# Mutating a minibinder against N-acetylmuramoyl-L-alanine amidase

The target is N-acetylmuramoyl-L-alanine amidase, or one domain of it: MPRDIDKIIIHCSATPEGRDVKTSEIKRWHTEERKWRDIGYHFVVELDGSIHKGRSVGTSGAHCVGENHNIGICYVGGVDKDMNPKDTRTPQQKESLIDLIQDIMEEYPDIKVYGHRDFADKPCPSYDAKEEYREISNPIVHL

The starting design is a helical minibinder of 70 residues: QPRRLTPAELDAMEELFGDAAGVPLPDISVSRLVAAMRRNAAKYDNPRASPRLRRWGRRVREMAERLERR

Structure prediction before any mutation:
């Protein structure tokens, strides 16, 4: 059966605020430490707002149990220096997340946006992504 | 000298903290990680935290105890 993509699920790397973690580091961790075939996310948004492709959208990810067929986007950050959950998104990351979601919506007009916390008992992505992107995922009267 | 996390412990940490909880594991001792986890668990051990965060906090405490035993 073809993959049924109907959701974007937002994640965070759960790395300390301001730590400049690169997509290649996450990929190395997933492939070398976890022995996964590829990075688990489809996209990563780094601290400077740059958008990096991860695993191909044409394949299932490894980012959310029961939802790996859907698109996984990870932003770098999500905790403070003491590992407390915190919305650490830079202004550039906030802008890039919106841009990326809207780009995906051009191909998948009815796609809805969620946070990992909507499917699991955890604080990831350290903000209420479902609420924040509610208007993006359901335009009023299709404008 | 510092105790390293096993692959199974890395899997559990990823499940608890999200998809990159292992950073910066090479730079943090297990005892410091346990201390941070206990502070997190204590922060959400209160009736004002959401049910989801209270459950998460209990899981974090349980994992901290497992890390200490090993």
């Amino acid at each position: 059966m073809p993959r049924d993509i109907d959701k974007i699920i937002i994640h965070c790397s759960a790395t300390p605020e301001g730590r400049d973690v690169k997509t290649s580091e996450i990929k190395r961790w997933h492939t070398e430490e976890r022995k996964w075939r590829d990075i688990g996310y489809h996209f990563v948004v780094e601290l400077d707002g740059s958008i990096h492709k991860g695993r191909s959208v044409g394949t299932s990810g490894a980012h959310c149990v029961g939802e790996n067929h859907n698109i996984g986007i990870c932003y770098v950050g999500g905790v403070d220096k003491d590992m407390n959950p915190k919305d650490t998104r830079t202004p550039q990351q906030k802008e890039s997340l919106i841009d990326l979601i809207q780009d995906i919506m051009e191909e998948y007009p009815d796609i809805k946006v969620y946070g990992h916390r909507d499917f699991a008992d955890k604080p990831c992505p350290s903000y209420d992504a479902k609420e924040e992107y509610r208007e993006i995922s359901n335009p009023i009267v299709h404008l | 000298q510092p105790r390293r996390l096993t692959p199974a412990e890395l899997d559990a940490m990823e499940e608890l903290f999200g998809d990159a909880a292992g950073v910066p594991l090479p730079d943090i001792s297990v005892s410091r990680l346990v201390a941070a986890m206990r502070r997190n668990a204590a922060k959400y051990d209160n009736p004002r935290a959401s049910p989801r965060l209270r459950r998460w906090g209990r899981r974090v405490r349980e994992m901290a105890e497992r890390l200490e035993r090993r």

Every structure here is computed, and every verdict on binding is a prediction drawn from a modelled interface, not a measurement.

In the starting design, helix 1 pairs D11 and E14 with the target's R34 and rests F17 on the target's M83. In helix 2, V23 lies against the target's T15. Helix 3 sets R39, N40 and Y44 along the target loop from D82 to P85. Helix 4 forms salt bridges from R52 and R55 to the target's D121, while W56 covers the target's P85 and D121 through P123.

Each design below mutates the binder and is compared with the running best, initially this starting design.

## A36->E

Is complex formation predicted to be favoured or disfavoured by A36->E?

Disfavoured. A36, in helix 3, just grazes the target's D82 and M83, and with glutamate there no reliable pose emerges. A longer, acidic side chain may be unwelcome so near that aspartate. Alanine stays.

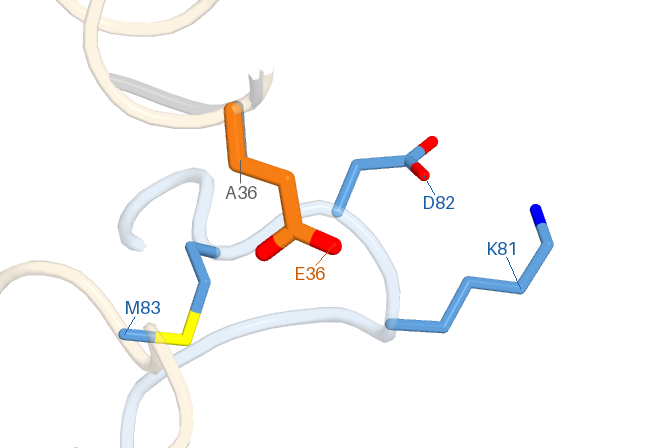
A36->E laid onto the earlier design's pose near target K81, D82 and M83, with the old side chain gray, the new one orange and target residues blue. Throughout, dashed lines are the polar contacts of just the one model drawn; only those that persist from model to model count as bonds in the text.

## A21->Q

Would A21->Q strengthen the binder's modelled grip on the target?

No, it stays roughly where it was. A21, in helix 2, brushes the target's S13 and W29, whereas glutamine lies against the target's H30. The flexible side chain seems to find room without adding much, and it is not kept.

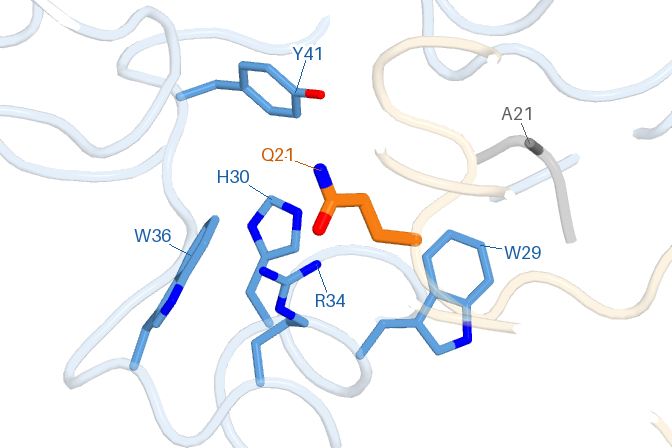
A21->Q near target W29, H30 and R34, with the old binder laid onto the new pose.

## F17->Y

Would the F17->Y variant be preferred over the running best?

Yes, it is predicted to bind better. Both rings, in helix 1, rest on the target's M83, a good partner for an aromatic side chain. The contacts do not reveal what the hydroxyl adds. Y17 joins the running best.

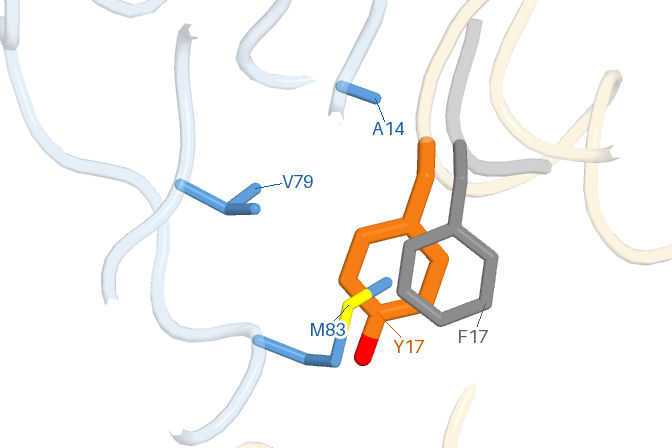
F17->Y beside target A14, V79 and M83.

## N40->Y and R52->W

If N40->Y and R52->W go in together, does predicted binding go down?

Yes, it drops sharply. N40, in helix 3, hydrogen-bonds to the backbone of the target's M83 and touches N84. R52, in helix 4, bonds to the backbone of the target's R117 and forms a salt bridge with D121. With bulky rings replacing both polar groups, the binder has no dependable pose. The blame cannot be divided, and neither mutation is kept.

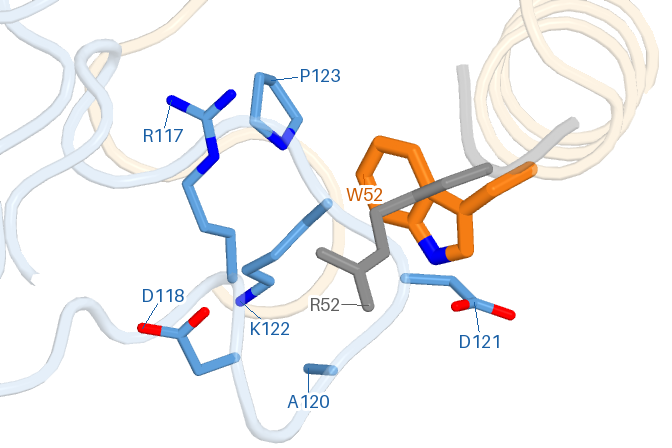
R52->W laid onto the earlier design's pose near target R117, D121 and P123.

## N40->E

What is the predicted consequence of N40->E?

Greatly reduced binding. Again no trustworthy pose appears. Asparagine's amide can donate a hydrogen bond to the backbone of the target's M83, which glutamate's carboxylate cannot, and the new charge would sit near the target's D82. Either could explain the loss, so N40 remains.

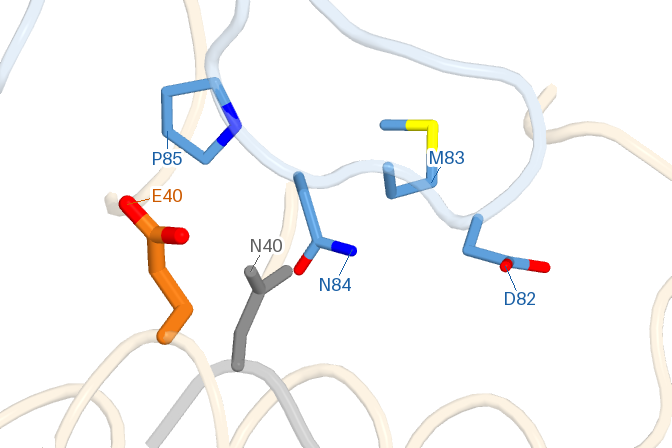
N40->E beside target D82, M83, N84 and P85.

## P24->V

Does P24->V favour or disfavour the modelled complex?

It favours it strongly. P24, in helix 2, meets only the target's T15, while valine also reaches P16 and R19. The binder's L10 and E14 gain contact with the target's W29, though its D19 leaves the target's Y41. A branched nonpolar group probably covers this patch better, and removing proline may let the backbone adjust. V24 is carried forward.

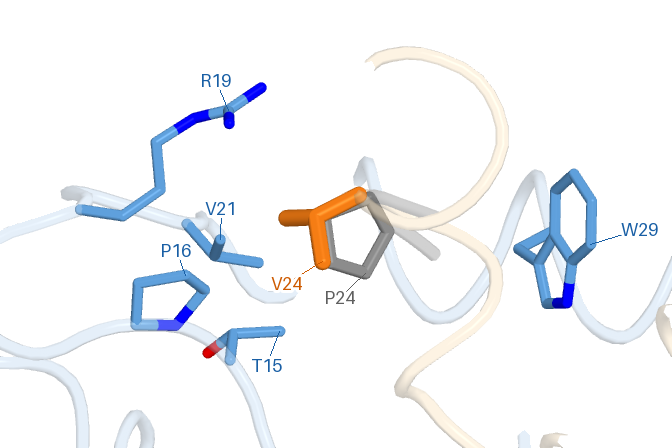
P24->V beside target T15, P16 and R19.

## A21->S and V24->E

Would A21->S with V24->E tighten the predicted grip?

No, it weakens it greatly. Serine keeps alanine's backbone hydrogen bond to the target's S13, but glutamate gives up valine's packing on the target's T15 and P16 and only skims R19. The binder's D27 loses its salt bridge to that arginine, and L10 leaves the target's W29. Position 24 is the likelier cause, though neither mutation is tested alone. Both are discarded.

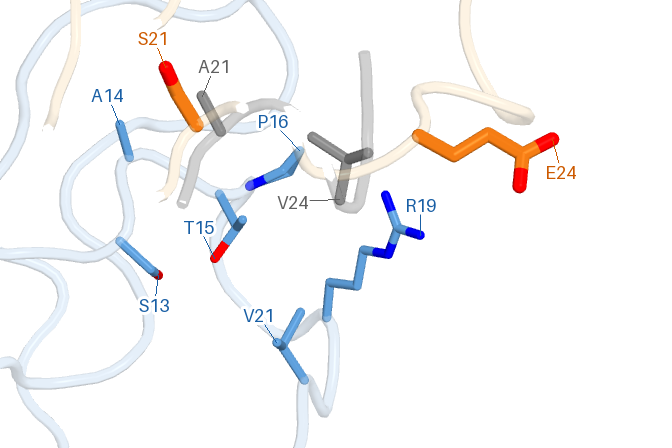
V24->E and A21->S near target S13, T15, P16 and R19.

## L33->N

Would the L33->N variant be expected to engage the target better than the running best?

No, the running best is far ahead. Neither residue at this helix 3 position touches the target consistently, yet the binder's E14 and D19 lose contacts with the target's R34, and R52 loses its bond to the target's R117. Leucine may support the binder's fold in a way that polar asparagine cannot. L33 stays.

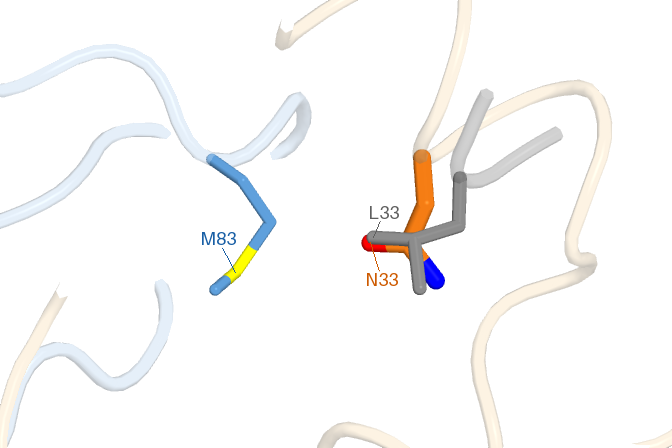
L33->N near target M83.

## W56->R

Does modelled binding fall with W56->R?

Yes, steeply. The tryptophan in helix 4 spans the target's P85, D121, K122 and P123, while arginine holds only P123, and the binder's L53 slips off that proline. A new salt bridge from the binder's R59 to the target's D121 does not compensate. This proline-rich surface appears to suit a flat ring, and W56 is retained.

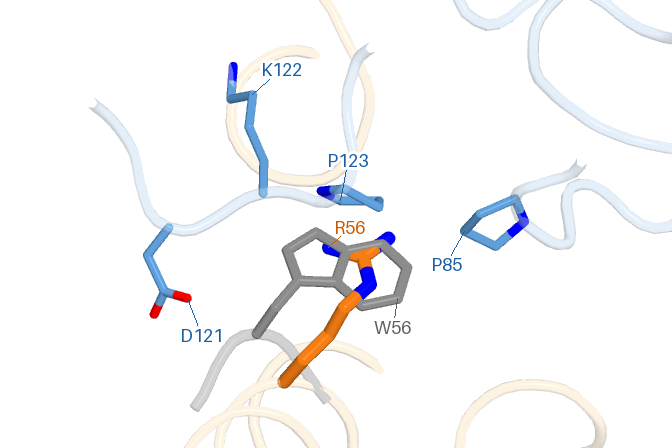
W56->R beside target P85, D121, K122 and P123.

## P26->K

How does P26->K affect predicted binding?

It enhances it. Both residues, in helix 2, lie against the target's W29, and lysine's long chain is well suited to an aromatic face. The binder's L25 gains contact with the target's M83, while D27 loses its salt bridge to the target's R19. The benefit may come from the side chain or from a freer backbone. K26 enters the running best.

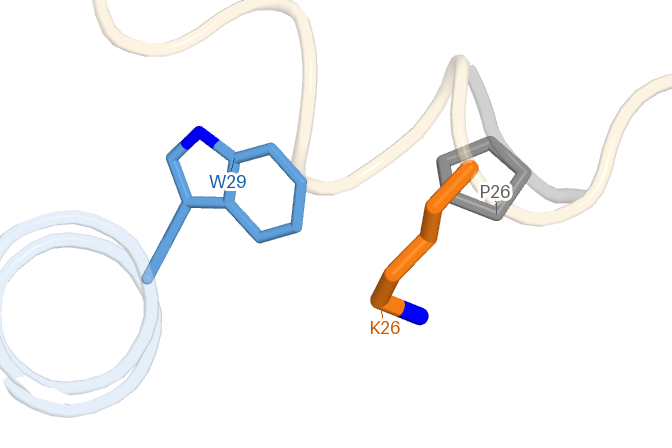
P26->K beside target W29.

## W56->Y

Is the complex predicted to be favoured or disfavoured by W56->Y?

Disfavoured. Tyrosine keeps the contacts with the target's K122 and P123 but loses P85, which tryptophan reaches. In this setting the smaller ring seems to cover too little, so the running best is unchanged.

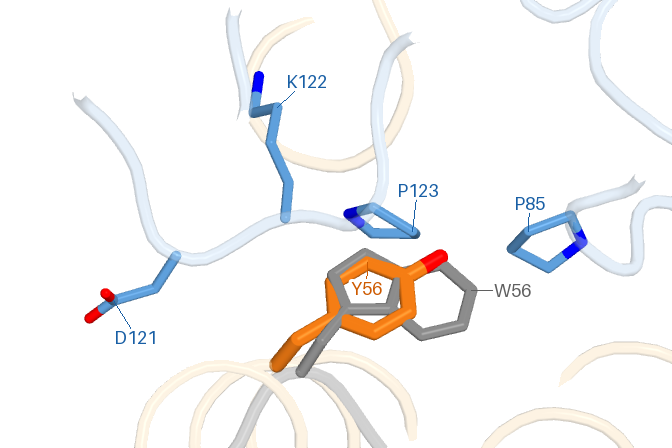
W56->Y beside target P85, D121, K122 and P123.

## L33->V

Would L33->V strengthen the computed grip?

No, it is about the same. Unlike leucine, valine settles against the target's M83, as does the binder's A36, to no evident benefit. Beside the asparagine result, this suggests that nonpolar character matters more here than exact shape. Leucine stays.

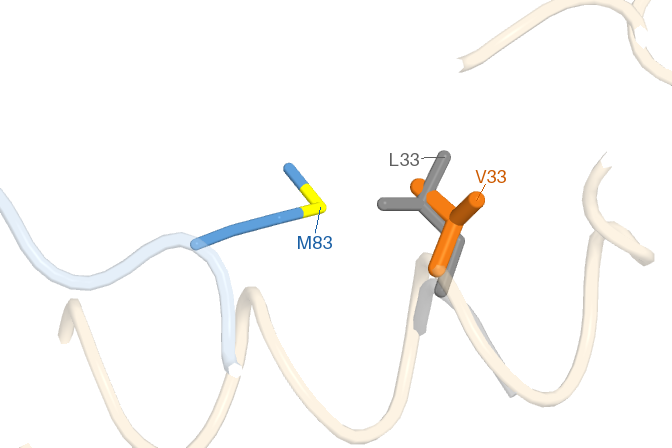
L33->V beside target M83.

## Y17->H and L25->H

Would a design with Y17->H and L25->H be preferred over the running best?

No, it is predicted to bind much worse. Y17 and helix 2's L25 both rest on the target's M83. H17 merely brushes the target's A14, and H25 makes no lasting contact. The binder's V24 picks up M83 and D27 regains the target's R19, but two polar rings apparently serve the methionine poorly. Their separate shares are unknown, and neither is kept.

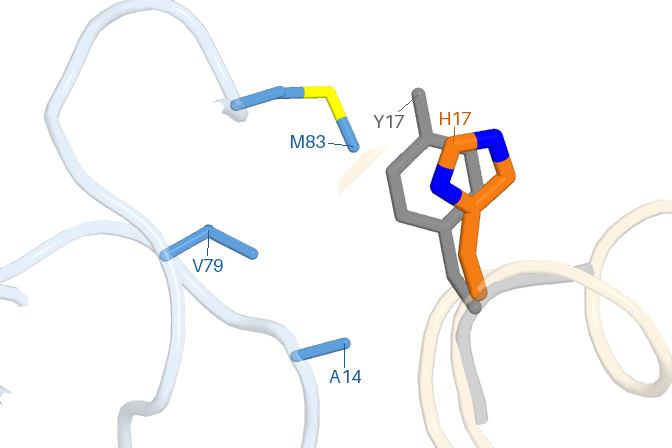
Y17->H near target A14, V79 and M83.

## W56->Y and V60->A

If W56->Y is combined with V60->A, does predicted binding go down?

No, it goes up. Y56 trades tryptophan's contact with the target's P85 for D121 and keeps K122 and P123. Position 60, also in helix 4, has no regular target contact before or after. The binder's Y17 adds the target's A14 and V79 and a hydrogen bond to the M83 backbone, while V23 and L25 lose contacts.

Since W56->Y alone does worse on the same running best, V60->A makes the difference, perhaps by letting the helices settle differently. It is not tested without the tyrosine. Both mutations are carried forward.

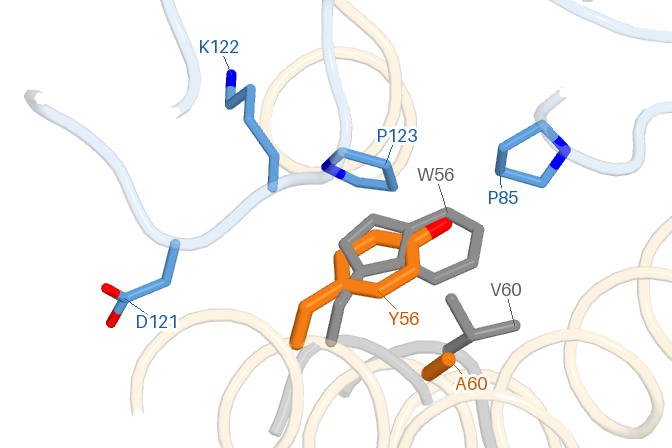
W56->Y and V60->A with target P85, D121, K122 and P123.

## G22->M

What does G22->M do to modelled binding?

It reduces it severely. G22, in helix 2, hardly meets the target's W29, and methionine does pack there. But the binder's E15 and D19 lose backbone hydrogen bonds to the target's K122 and H30, and V24 leaves the target's M83. The added bulk may displace the surrounding segment, so glycine stays.

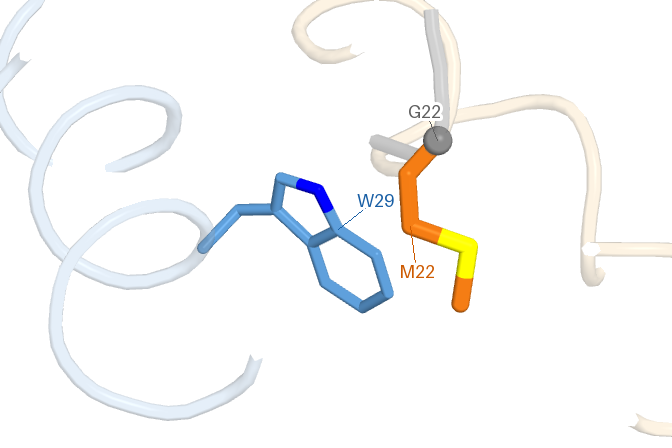
G22->M beside target W29.

## Y17->E

Does Y17->E favour or disfavour the predicted complex?

It disfavours it. Tyrosine nestles among the target's A14, V79 and M83 and bonds to the M83 backbone. Glutamate only grazes the target's A14 and K122. A charged group is probably a poor match for this nonpolar patch, and Y17 is retained.

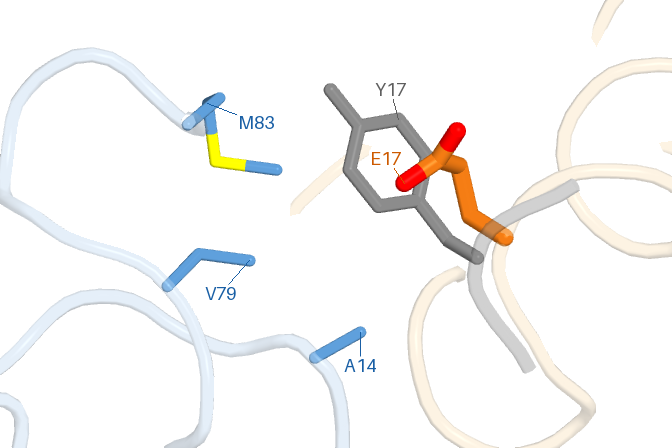
Y17->E near target A14, V79 and M83.

## A21->V

Would A21->V be expected to strengthen the grip?

No, it weakens it. Valine keeps the backbone bond to the target's S13 and adds contact with A14, but the binder's A20 leaves the target's Y41 and V24 leaves the target's M83. The binder's D11 also replaces D19 in pairing with the target's R34. Glutamine is tolerated in an earlier design, so branching near the backbone may matter more than size. A21 stays.

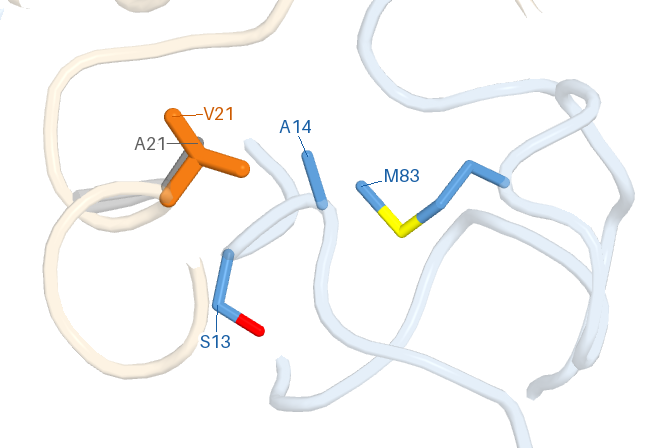
A21->V beside target S13, A14 and M83.

## V24->I

Would the V24->I variant be preferred over the running best?

No, neither is predicted to bind better. Isoleucine holds the target's T15, P16 and M83, as valine does, but lets go of R19. Either branched nonpolar residue seems adequate, and valine is kept.

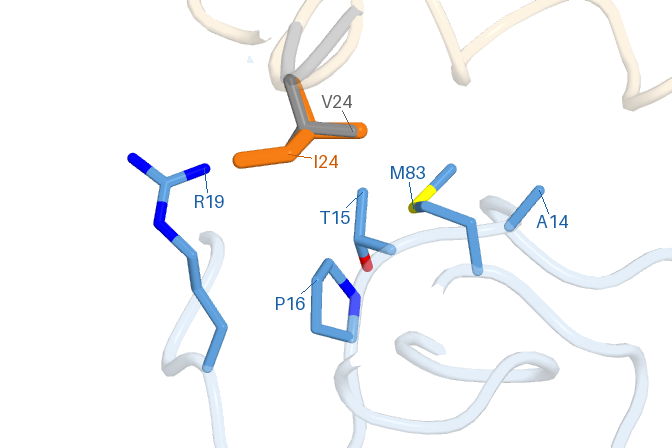
V24->I near target T15, P16, R19 and M83.

## L10->I

Does predicted binding drop with L10->I?

No, it holds steady. Both isomers, in helix 1, lie against the target's W29, which apparently accepts either shape. Leucine remains.

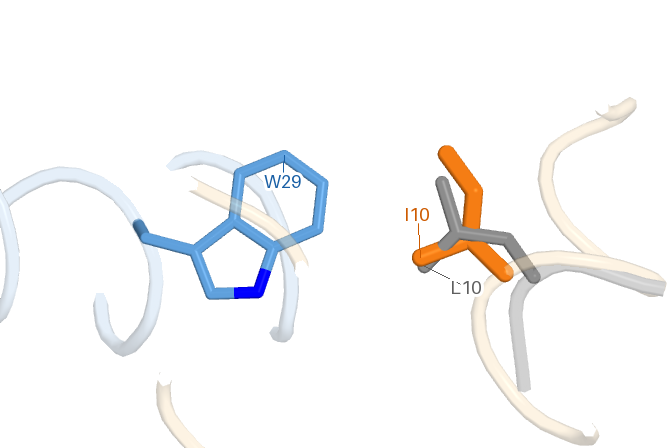
L10->I beside target W29.

## The final design

The overall best carries F17->Y, P24->V, P26->K, W56->Y and V60->A: QPRRLTPAELDAMEELYGDAAGVVLKDISVSRLVAAMRRNAAKYDNPRASPRLRRYGRRAREMAERLERR

It is predicted to bind far better than the starting design, and its interface is modelled with confidence.

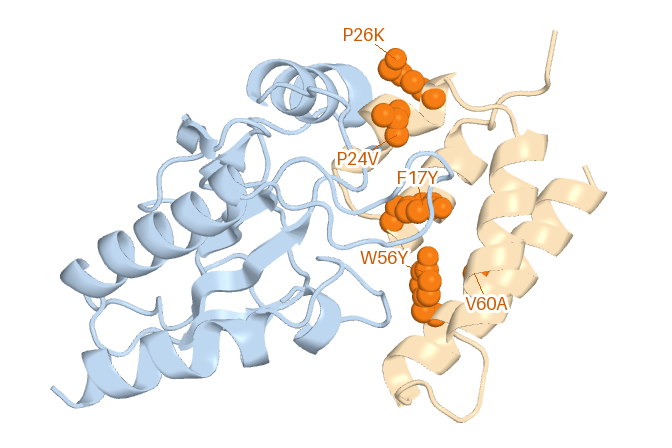
The whole final complex, with the target pale blue, the binder pale orange and side chains that differ from the start as orange spheres.

## What this target wants from a binder

The predictions favor nonpolar coverage around the target's M83. That means an aromatic at binder position 17, with tyrosine ahead of phenylalanine, and valine or isoleucine at 24, which also covers the target's T15 and P16. The target's W29 takes leucine or isoleucine at binder position 10, and lysine does better than proline at 26.

The target's K122 and P123 favor a ring at binder position 56: tryptophan, or better, tyrosine paired with A60. Polar contacts frame these patches in the final model, with the binder's R52 and R55 at the target's D121, and its E14 and D19 at the target's R34, though none is tested alone.

Within the binder, the predictions favor keeping G22, A21, N40 and a nonpolar residue at 33. They argue against glutamate at 17, 36 or 40 and probably 24, arginine at 56, methionine at 22 and valine at 21. A new contact is no guarantee of a predicted gain, since it can come at the cost of others across the interface.